Interviewer: What is the target, and where does the binder sit?

Designer: The target is the transcriptional regulator GutM from Aeromonas, possibly just one domain of it. The binder, a nanobody, covers a site made of helices, strands and loops. All structures and outcomes here are computed predictions, untested by experiment.

Interviewer: The target sequence is: MDSVNALIIVASGAWTLQMGFGFIQMQTFNKLIQKMAQCGDMKIGRSLGRFSSRVIVVFSHDHDGVIIDASIIKGRTVFARPNPFDAMIGQNVLNIHAVAMSGKFDKKTSEALRSAVS

The starting nanobody, numbered sequentially rather than by an antibody scheme, is: QVQLQESGGGLVQAGGSLTLSCAVSGLISDLYRLGWFRQAPGKEREFVAAITLENGETYYTDSVKGRFTISRDNAKNTVFLQMNSLKPEDTAVYYCAARPKYDFFFSTLLLPIFYWGQGTQVTVSS

Predicted structure:
Amino acid sequence: MDSVNALIIVASGAWTLQMGFGFIQMQTFNKLIQKMAQCGDMKIGRSLGRFSSRVIVVFSHDHDGVIIDASIIKGRTVFARPNPFDAMIGQNVLNIHAVAMSGKFDKKTSEALRSAVS
Amino acid sequence: QVQLQESGGGLVQAGGSLTLSCAVSGLISDLYRLGWFRQAPGKEREFVAAITLENGETYYTDSVKGRFTISRDNAKNTVFLQMNSLKPEDTAVYYCAARPKYDFFFSTLLLPIFYWGQGTQVTVSS
């Protein structure tokens, strides 16, 4: 087997796997959003920048603005997945800007929180 | 896969106390957070309190802070809501709720976002 054909096979396999994981990640995120929206009103925020790690925060809140469920997604790859973001549970959405500016969170997370409520 | 059974509701005078219990059965290892919601007549269901199973952190809505305490008994797989200084505004059907763990490939596609109990009535008379 010549080395050019071997490189093509490996690159094609890697590309196919990456597309497969990207599809799964997108479907998982969409399903999470749909499920959280069933429990209350949704807020979604994301950090800026296309060349650095991205932070996405997602939370749902009840009619009084009290956050009932929250998730954070960090990373740049198709393996980034939602993790719990419990620091927000019980907080009112009206207070999120102040919490984001408190210095408790890294820059990207603070950007995502401010984006969710702007 | 998970079943929640509330108990401990009833009629109590304002200023009184009640303890609600939620017995959890089934695949308890699949759960991440347990909590209580309530629904007053003619109103939407609202958050009351939650406890994270892994670390025991607790969360409360502002209207119940200092009056209600959520706790759990690991040996009996039971979550409690101790309600003190009850007000007529606390009158509602109280629901136990369970949040499944996050799972990238499986639980987010197959499981509900919350499992719910049937509810227990709490009535606070003035």

How well does it bind with tyrosine in place of its Phe114, a CDR3 residue resting against the target's Cys39 and Asp69?

Designer: Probably far less well, so the starting design remains the baseline. No reliable binding pose emerges. The added hydroxyl may be hard to accommodate there.

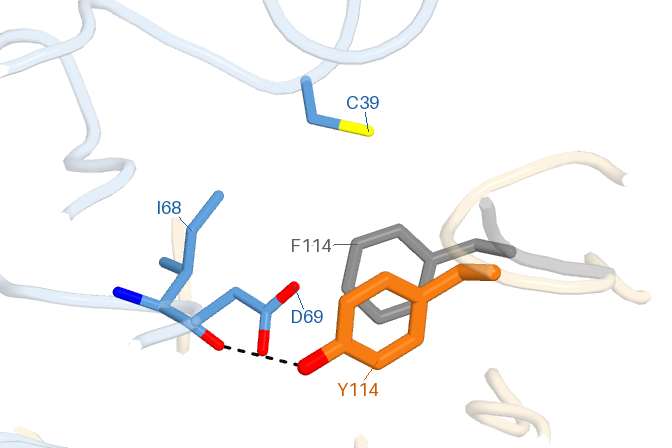
Tyrosine in place of binder Phe114 near target Cys39, Ile68 and Asp69, with the old side chain gray, the new one orange and target residues blue. Each close-up shows one of several predicted models, with close polar atoms joined by dashes; a bond that most other predictions lack is treated as absent in the text.

Interviewer: CDR3's Leu109 lies against the target's Lys31. Is a mutant with glycine in its place better, worse or equivalent?

Designer: Better, by prediction, and it becomes the baseline. Gly109 only grazes target Lys31 and Lys35, while binder Arg99 and Thr108 lose their packing against target Asp69 and Thr28, respectively. Contacts don't explain the gain; glycine's backbone freedom may help the loop settle.

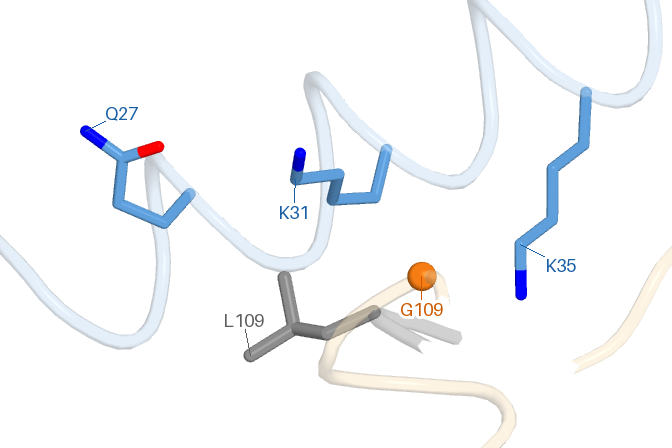
Glycine in place of binder Leu109, near target Gln27, Lys31 and Lys35.

Interviewer: With valine in place of neighboring Thr108, which now has no stable target contact, is binding more or less avid?

Designer: Less avid, the prediction suggests, so threonine stays. Valine makes no stable contact either, leaving the loss unexplained. Perhaps the loop prefers a polar group here.

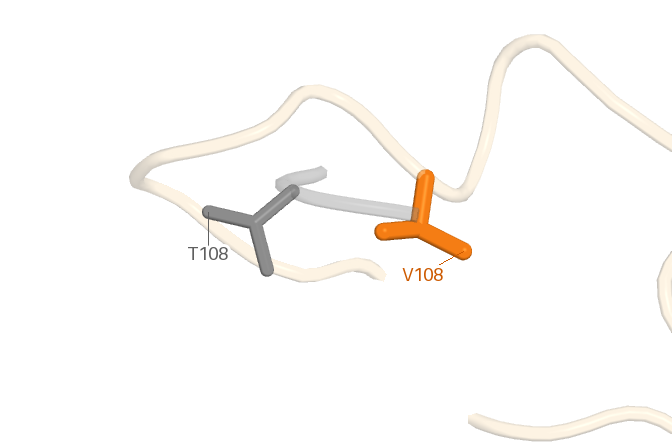
Valine in place of binder Thr108, with the old binder superimposed on the new pose.

Interviewer: Take tyrosine in place of CDR1's Arg33 and tryptophan in place of Phe114. The arginine forms salt bridges with target Asp69 and Asp86, hydrogen-bonds to Ile68's backbone and touches Ile89; the phenylalanine meets target Cys39. How well does this mutant bind?

Designer: Probably far less well than the baseline, which stands. It has no dependable pose. Removing a positive charge between acidic residues is a plausible cause, but so is the larger ring at 114.

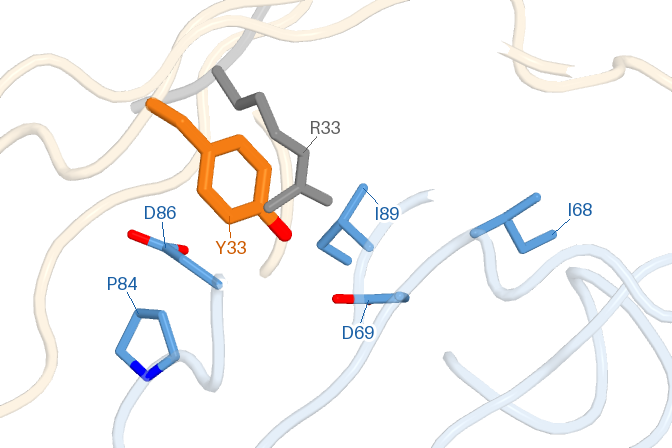
Tyrosine in place of binder Arg33, near target Ile68, Asp69, Asp86 and Ile89.

Interviewer: Evaluate asparagine in place of CDR2's Tyr59, which lies against target Asp86 and Ile89, with tyrosine in place of CDR3's Arg99, which forms a salt bridge with target Asp69.

Designer: A far worse binder in the prediction, so neither is kept. No convincing complex forms. Lost aromatic packing, lost charge pairing or both could be responsible.

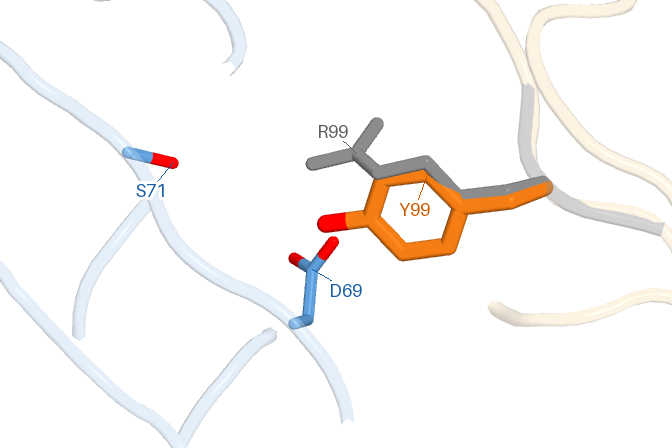
Tyrosine in place of binder Arg99, overlaid on the earlier pose near target Asp69 and Ser71.

Interviewer: CDR1's Tyr32 touches target Pro84 and Asp86, hydrogen-bonding to the latter, while CDR3's Phe106 has no stable contact. Is binding more or less avid with arginine in place of Tyr32 and glycine in place of Phe106?

Designer: Far more avid, as modelled, and this becomes the baseline. Arg32 still meets Pro84 and forms a salt bridge with Asp86, while Gly106 brushes target Pro82. Binder Phe104 and Gly109 gain backbone hydrogen bonds to target Arg81 and Ser71, respectively. Charge pairing and a more pliable loop may both help, but their effects can't be separated.

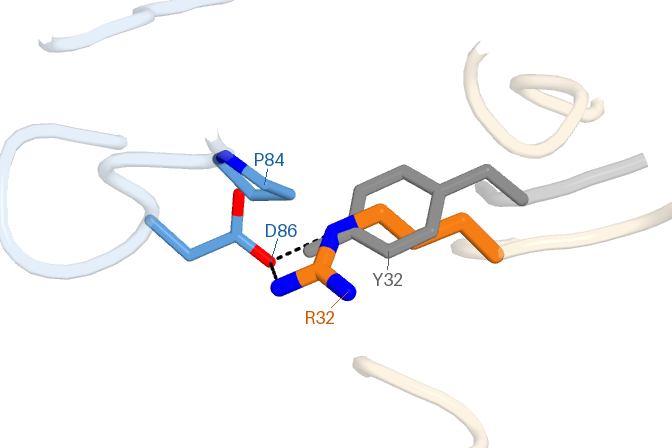
Arginine in place of binder Tyr32, near target Pro84 and Asp86.

Interviewer: How well does it bind with tyrosine in place of CDR3's Ile113, which now only skims target Asp69?

Designer: Probably far less well, so isoleucine stays. The mutant can't be placed with confidence. So light a contact hardly explains that, though a long aromatic side chain might disturb the loop's shape.

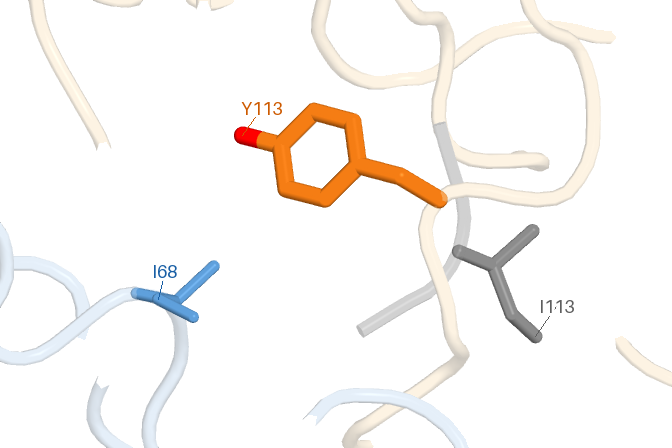
Tyrosine in place of binder Ile113, near target Ile68.

Interviewer: In CDR3, Gly106 brushes target Pro82 and Leu111 rests on target Met36. Evaluate aspartate in place of Gly106 with isoleucine in place of Leu111.

Designer: A far worse predicted binder, and the baseline holds. There is no trustworthy pose to inspect. Aspartate adds charge and restricts the backbone, while isoleucine branches closer to the backbone than leucine; either might upset the loop.

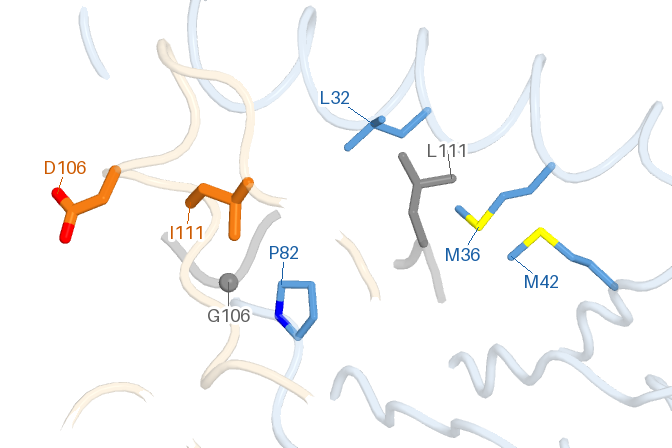
Isoleucine in place of binder Leu111 and aspartate in place of Gly106, overlaid on the earlier pose near target Leu32, Met36, Met42 and Pro82.

Interviewer: CDR3's Leu110 nestles against target Phe29, Leu32, Val58 and Pro82. With tyrosine in its place, is binding more or less avid?

Designer: Apparently neither; predicted binding is about unchanged, and leucine stays. Tyrosine keeps those contacts except Val58, so its ring seems an adequate substitute on this hydrophobic patch.

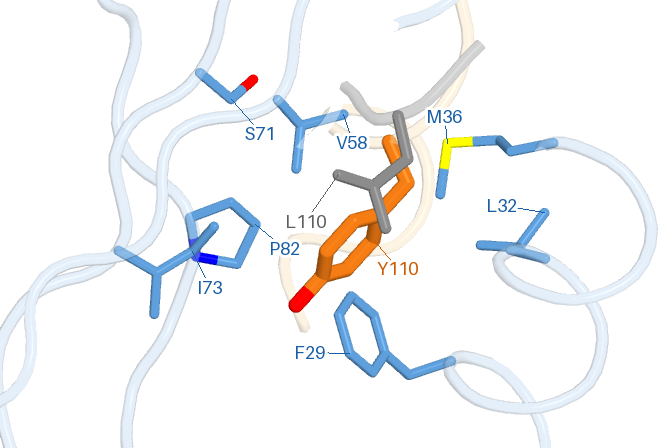
Tyrosine in place of binder Leu110, near target Phe29, Leu32, Val58 and Pro82.

Interviewer: Consider tyrosine in place of Arg33 again, now with tryptophan in place of CDR3's Phe105. The arginine still engages target Ile68, Asp69, Asp86 and Ile89, and the phenylalanine touches target Phe21. How well does this bind?

Designer: Probably far less well, so both are dropped. Neither mutant carrying Tyr33 finds a reliable pose, which points toward the lost salt bridges, although neither changes that residue alone.

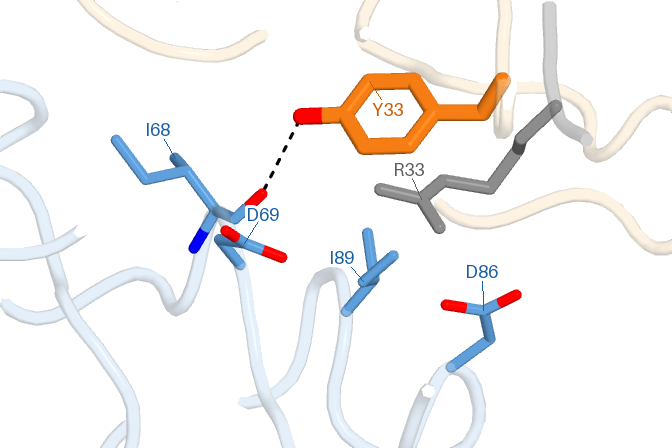
Tyrosine in place of binder Arg33, beside target Ile68, Asp69, Asp86 and Ile89.

Interviewer: Evaluate aspartate in place of Gly106, which grazes target Pro82, with alanine in place of Gly109, whose backbone hydrogen-bonds to target Ser71.

Designer: A worse binder, as computed, so the glycines stay. Neither new residue holds a target contact, and binder Phe104 trades its backbone hydrogen bond to target Arg81 for packing against it. The loop may need backbone angles that glycine adopts more easily.

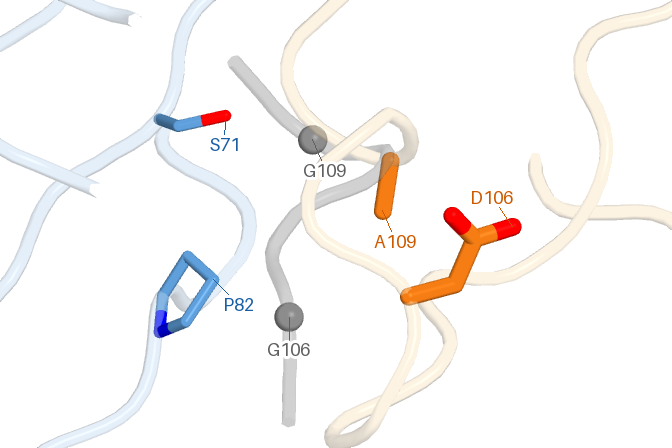
Alanine in place of binder Gly109 and aspartate in place of Gly106, near target Ser71 and Pro82.

Interviewer: What about glutamine in place of Gly109, bonded to target Ser71, and tryptophan in place of Leu110, on the hydrophobic patch? More or less avid?

Designer: Less avid, by prediction, and neither is kept. The pose shifts, Gln109 has no lasting contact, and Trp110 meets target Val10 and Pro82. Binder Phe104 again swaps its hydrogen bond to target Arg81 for packing. Reduced flexibility or added bulk could be the cause.

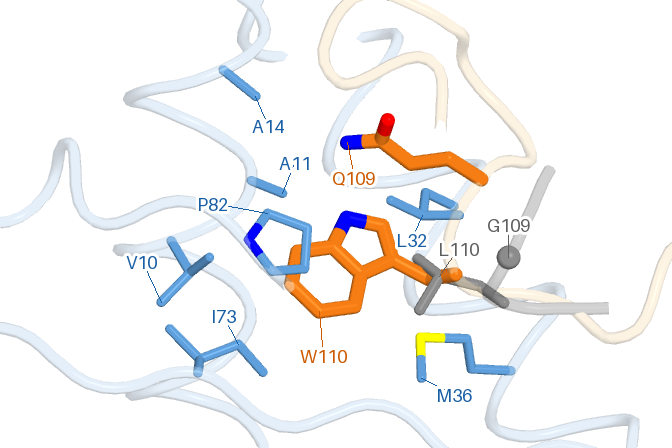
Tryptophan in place of binder Leu110 and glutamine in place of Gly109, near target Val10, Leu32, Met36 and Pro82.

Interviewer: Binder Arg99 lies against target Asp69 in a salt bridge, and Phe105 touches target Phe21. How well does a mutant bind with glycine in place of Arg99 and tyrosine in place of Phe105?

Designer: Probably far less well, leaving the baseline unchanged. No credible pose appears. Both mutants lacking Arg99 fare badly, suggesting its charge matters, but so do both lacking Phe105, so the blame is uncertain.

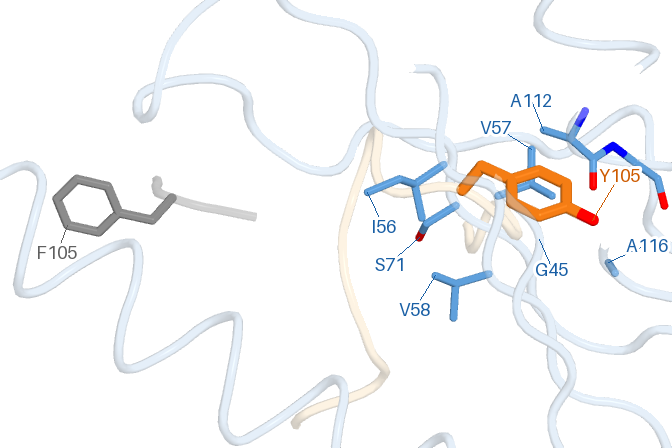
Tyrosine in place of binder Phe105, overlaid on the earlier pose near target Ile56, Val57, Val58 and Ser71.

Interviewer: Evaluate phenylalanine in place of Leu111, which sits on target Met36, with tyrosine in place of Phe114, which now just brushes target Ile68.

Designer: A far worse binder is expected, so neither carries forward. Phe111 reaches target Leu32 and Met42, and Tyr114 hydrogen-bonds to target Asp69, but the pose shifts. Binder Arg33 and framework Phe47 lose their hold on target Ile68, and framework Glu46 approaches the target's similarly charged Asp62. The new contacts seem not to repay that disruption.

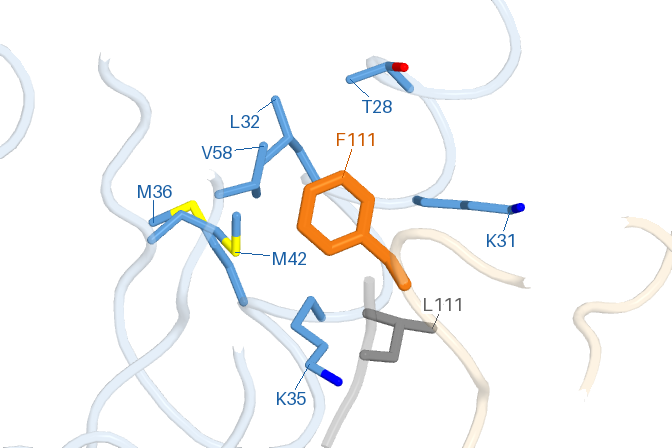
Phenylalanine in place of binder Leu111, near target Leu32, Lys35, Met36 and Met42.

Interviewer: With alanine alone in place of CDR2's Tyr59, which covers target Asp86 and Ile89, how well does it bind?

Designer: Probably far less well, so tyrosine stays. The mutant has no well-defined pose. Alanine's methyl group presumably can't replace the ring's broad packing, which also fits the result with asparagine there.

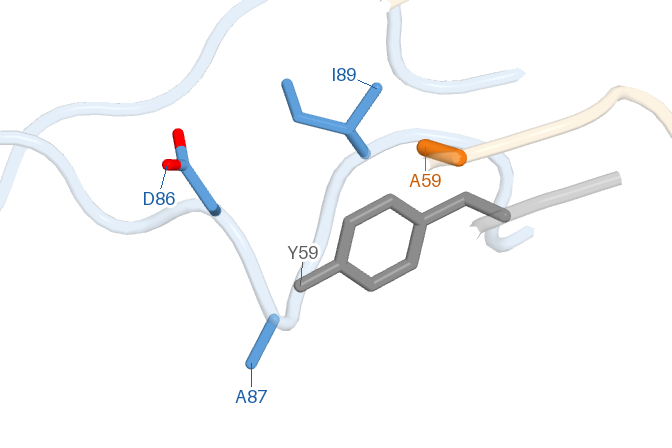
Alanine in place of binder Tyr59, near target Asp86, Ala87 and Ile89.

Interviewer: CDR2's Thr52 hydrogen-bonds to target Asp86, and CDR3's Ser107 skims target Leu32. Is binding more or less avid with valine in place of Thr52 and aspartate in place of Ser107?

Designer: More avid, the prediction suggests, making this the baseline. Val52 rests against Asp86, and Asp107 forms a salt bridge with target Lys35. Binder Tyr59, Tyr102 and Phe105 gain packing, while Gly109 loses its bond to target Ser71 and Leu110 leaves target Val58 and Pro82. The new charge pair may anchor CDR3 to the helix, though valine could contribute too.

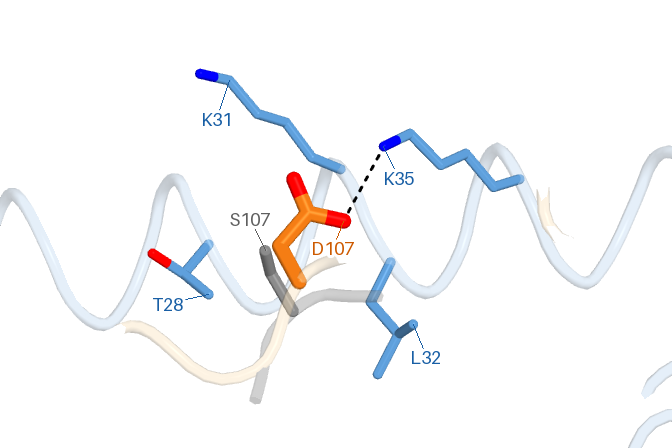
Aspartate in place of binder Ser107, near target Thr28, Lys31, Leu32 and Lys35.

Interviewer: CDR3's Tyr102 hydrogen-bonds to target Ser71 and the Ala70 backbone, and lies along Ser71, Pro82, Asn83 and Pro84. Evaluate threonine in its place.

Designer: A worse predicted binder, so tyrosine stays. Threonine keeps no stable contact. It has a hydroxyl too, but is probably too short to reach the same partners.

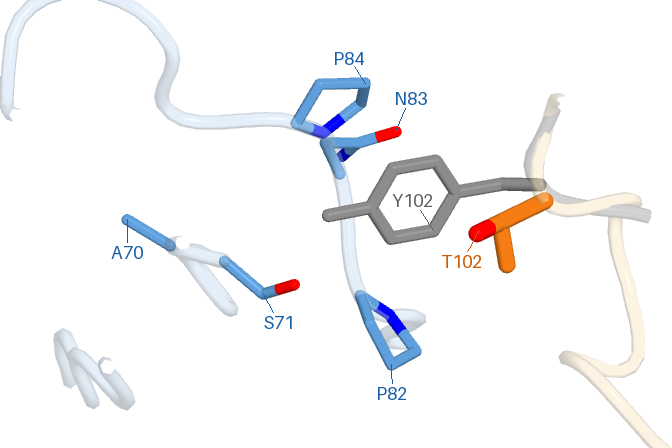
Threonine in place of binder Tyr102, near target Ala70, Ser71, Pro82, Asn83 and Pro84.

Interviewer: Which design is best overall?

Designer: The one with arginine in place of Tyr32, valine in place of Thr52, aspartate in place of Ser107, and glycines in place of Phe106 and Leu109. It is predicted to bind far better than the starting design, with a confidently modelled interface.

Its sequence is: QVQLQESGGGLVQAGGSLTLSCAVSGLISDLRRLGWFRQAPGKEREFVAAIVLENGETYYTDSVKGRFTISRDNAKNTVFLQMNSLKPEDTAVYYCAARPKYDFFGDTGLLPIFYWGQGTQVTVSS

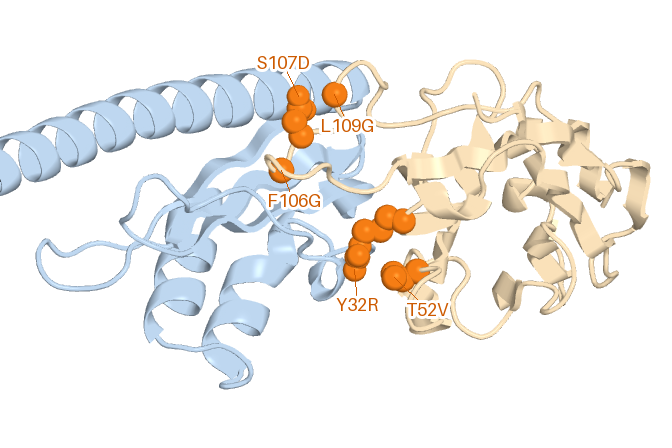
The whole final complex, with the target pale blue, the binder pale orange and side chains that differ from the start as orange spheres.

Interviewer: What does this target want from a binder?

Designer: The predictions favor complementary charges: binder arginines at 32, 33 and 99 facing the target's Asp69 and Asp86 patch, and aspartate at 107 facing target Lys35, alongside valine at 52. That evidence all comes from paired substitutions. Single substitutions support the binder's tyrosines at 59 and 102, threonine at 108, and nonpolar Ile113 and Phe114 near target Cys39. Framework Phe37 and Phe47 cover target Ile68, though neither is varied.

They also favor glycine in CDR3 at 109 and perhaps 106, while 110 accepts leucine or tyrosine. They disfavor removing the arginines at 33 and 99, shrinking the interface tyrosines, or enlarging the side chains at 113 and 114.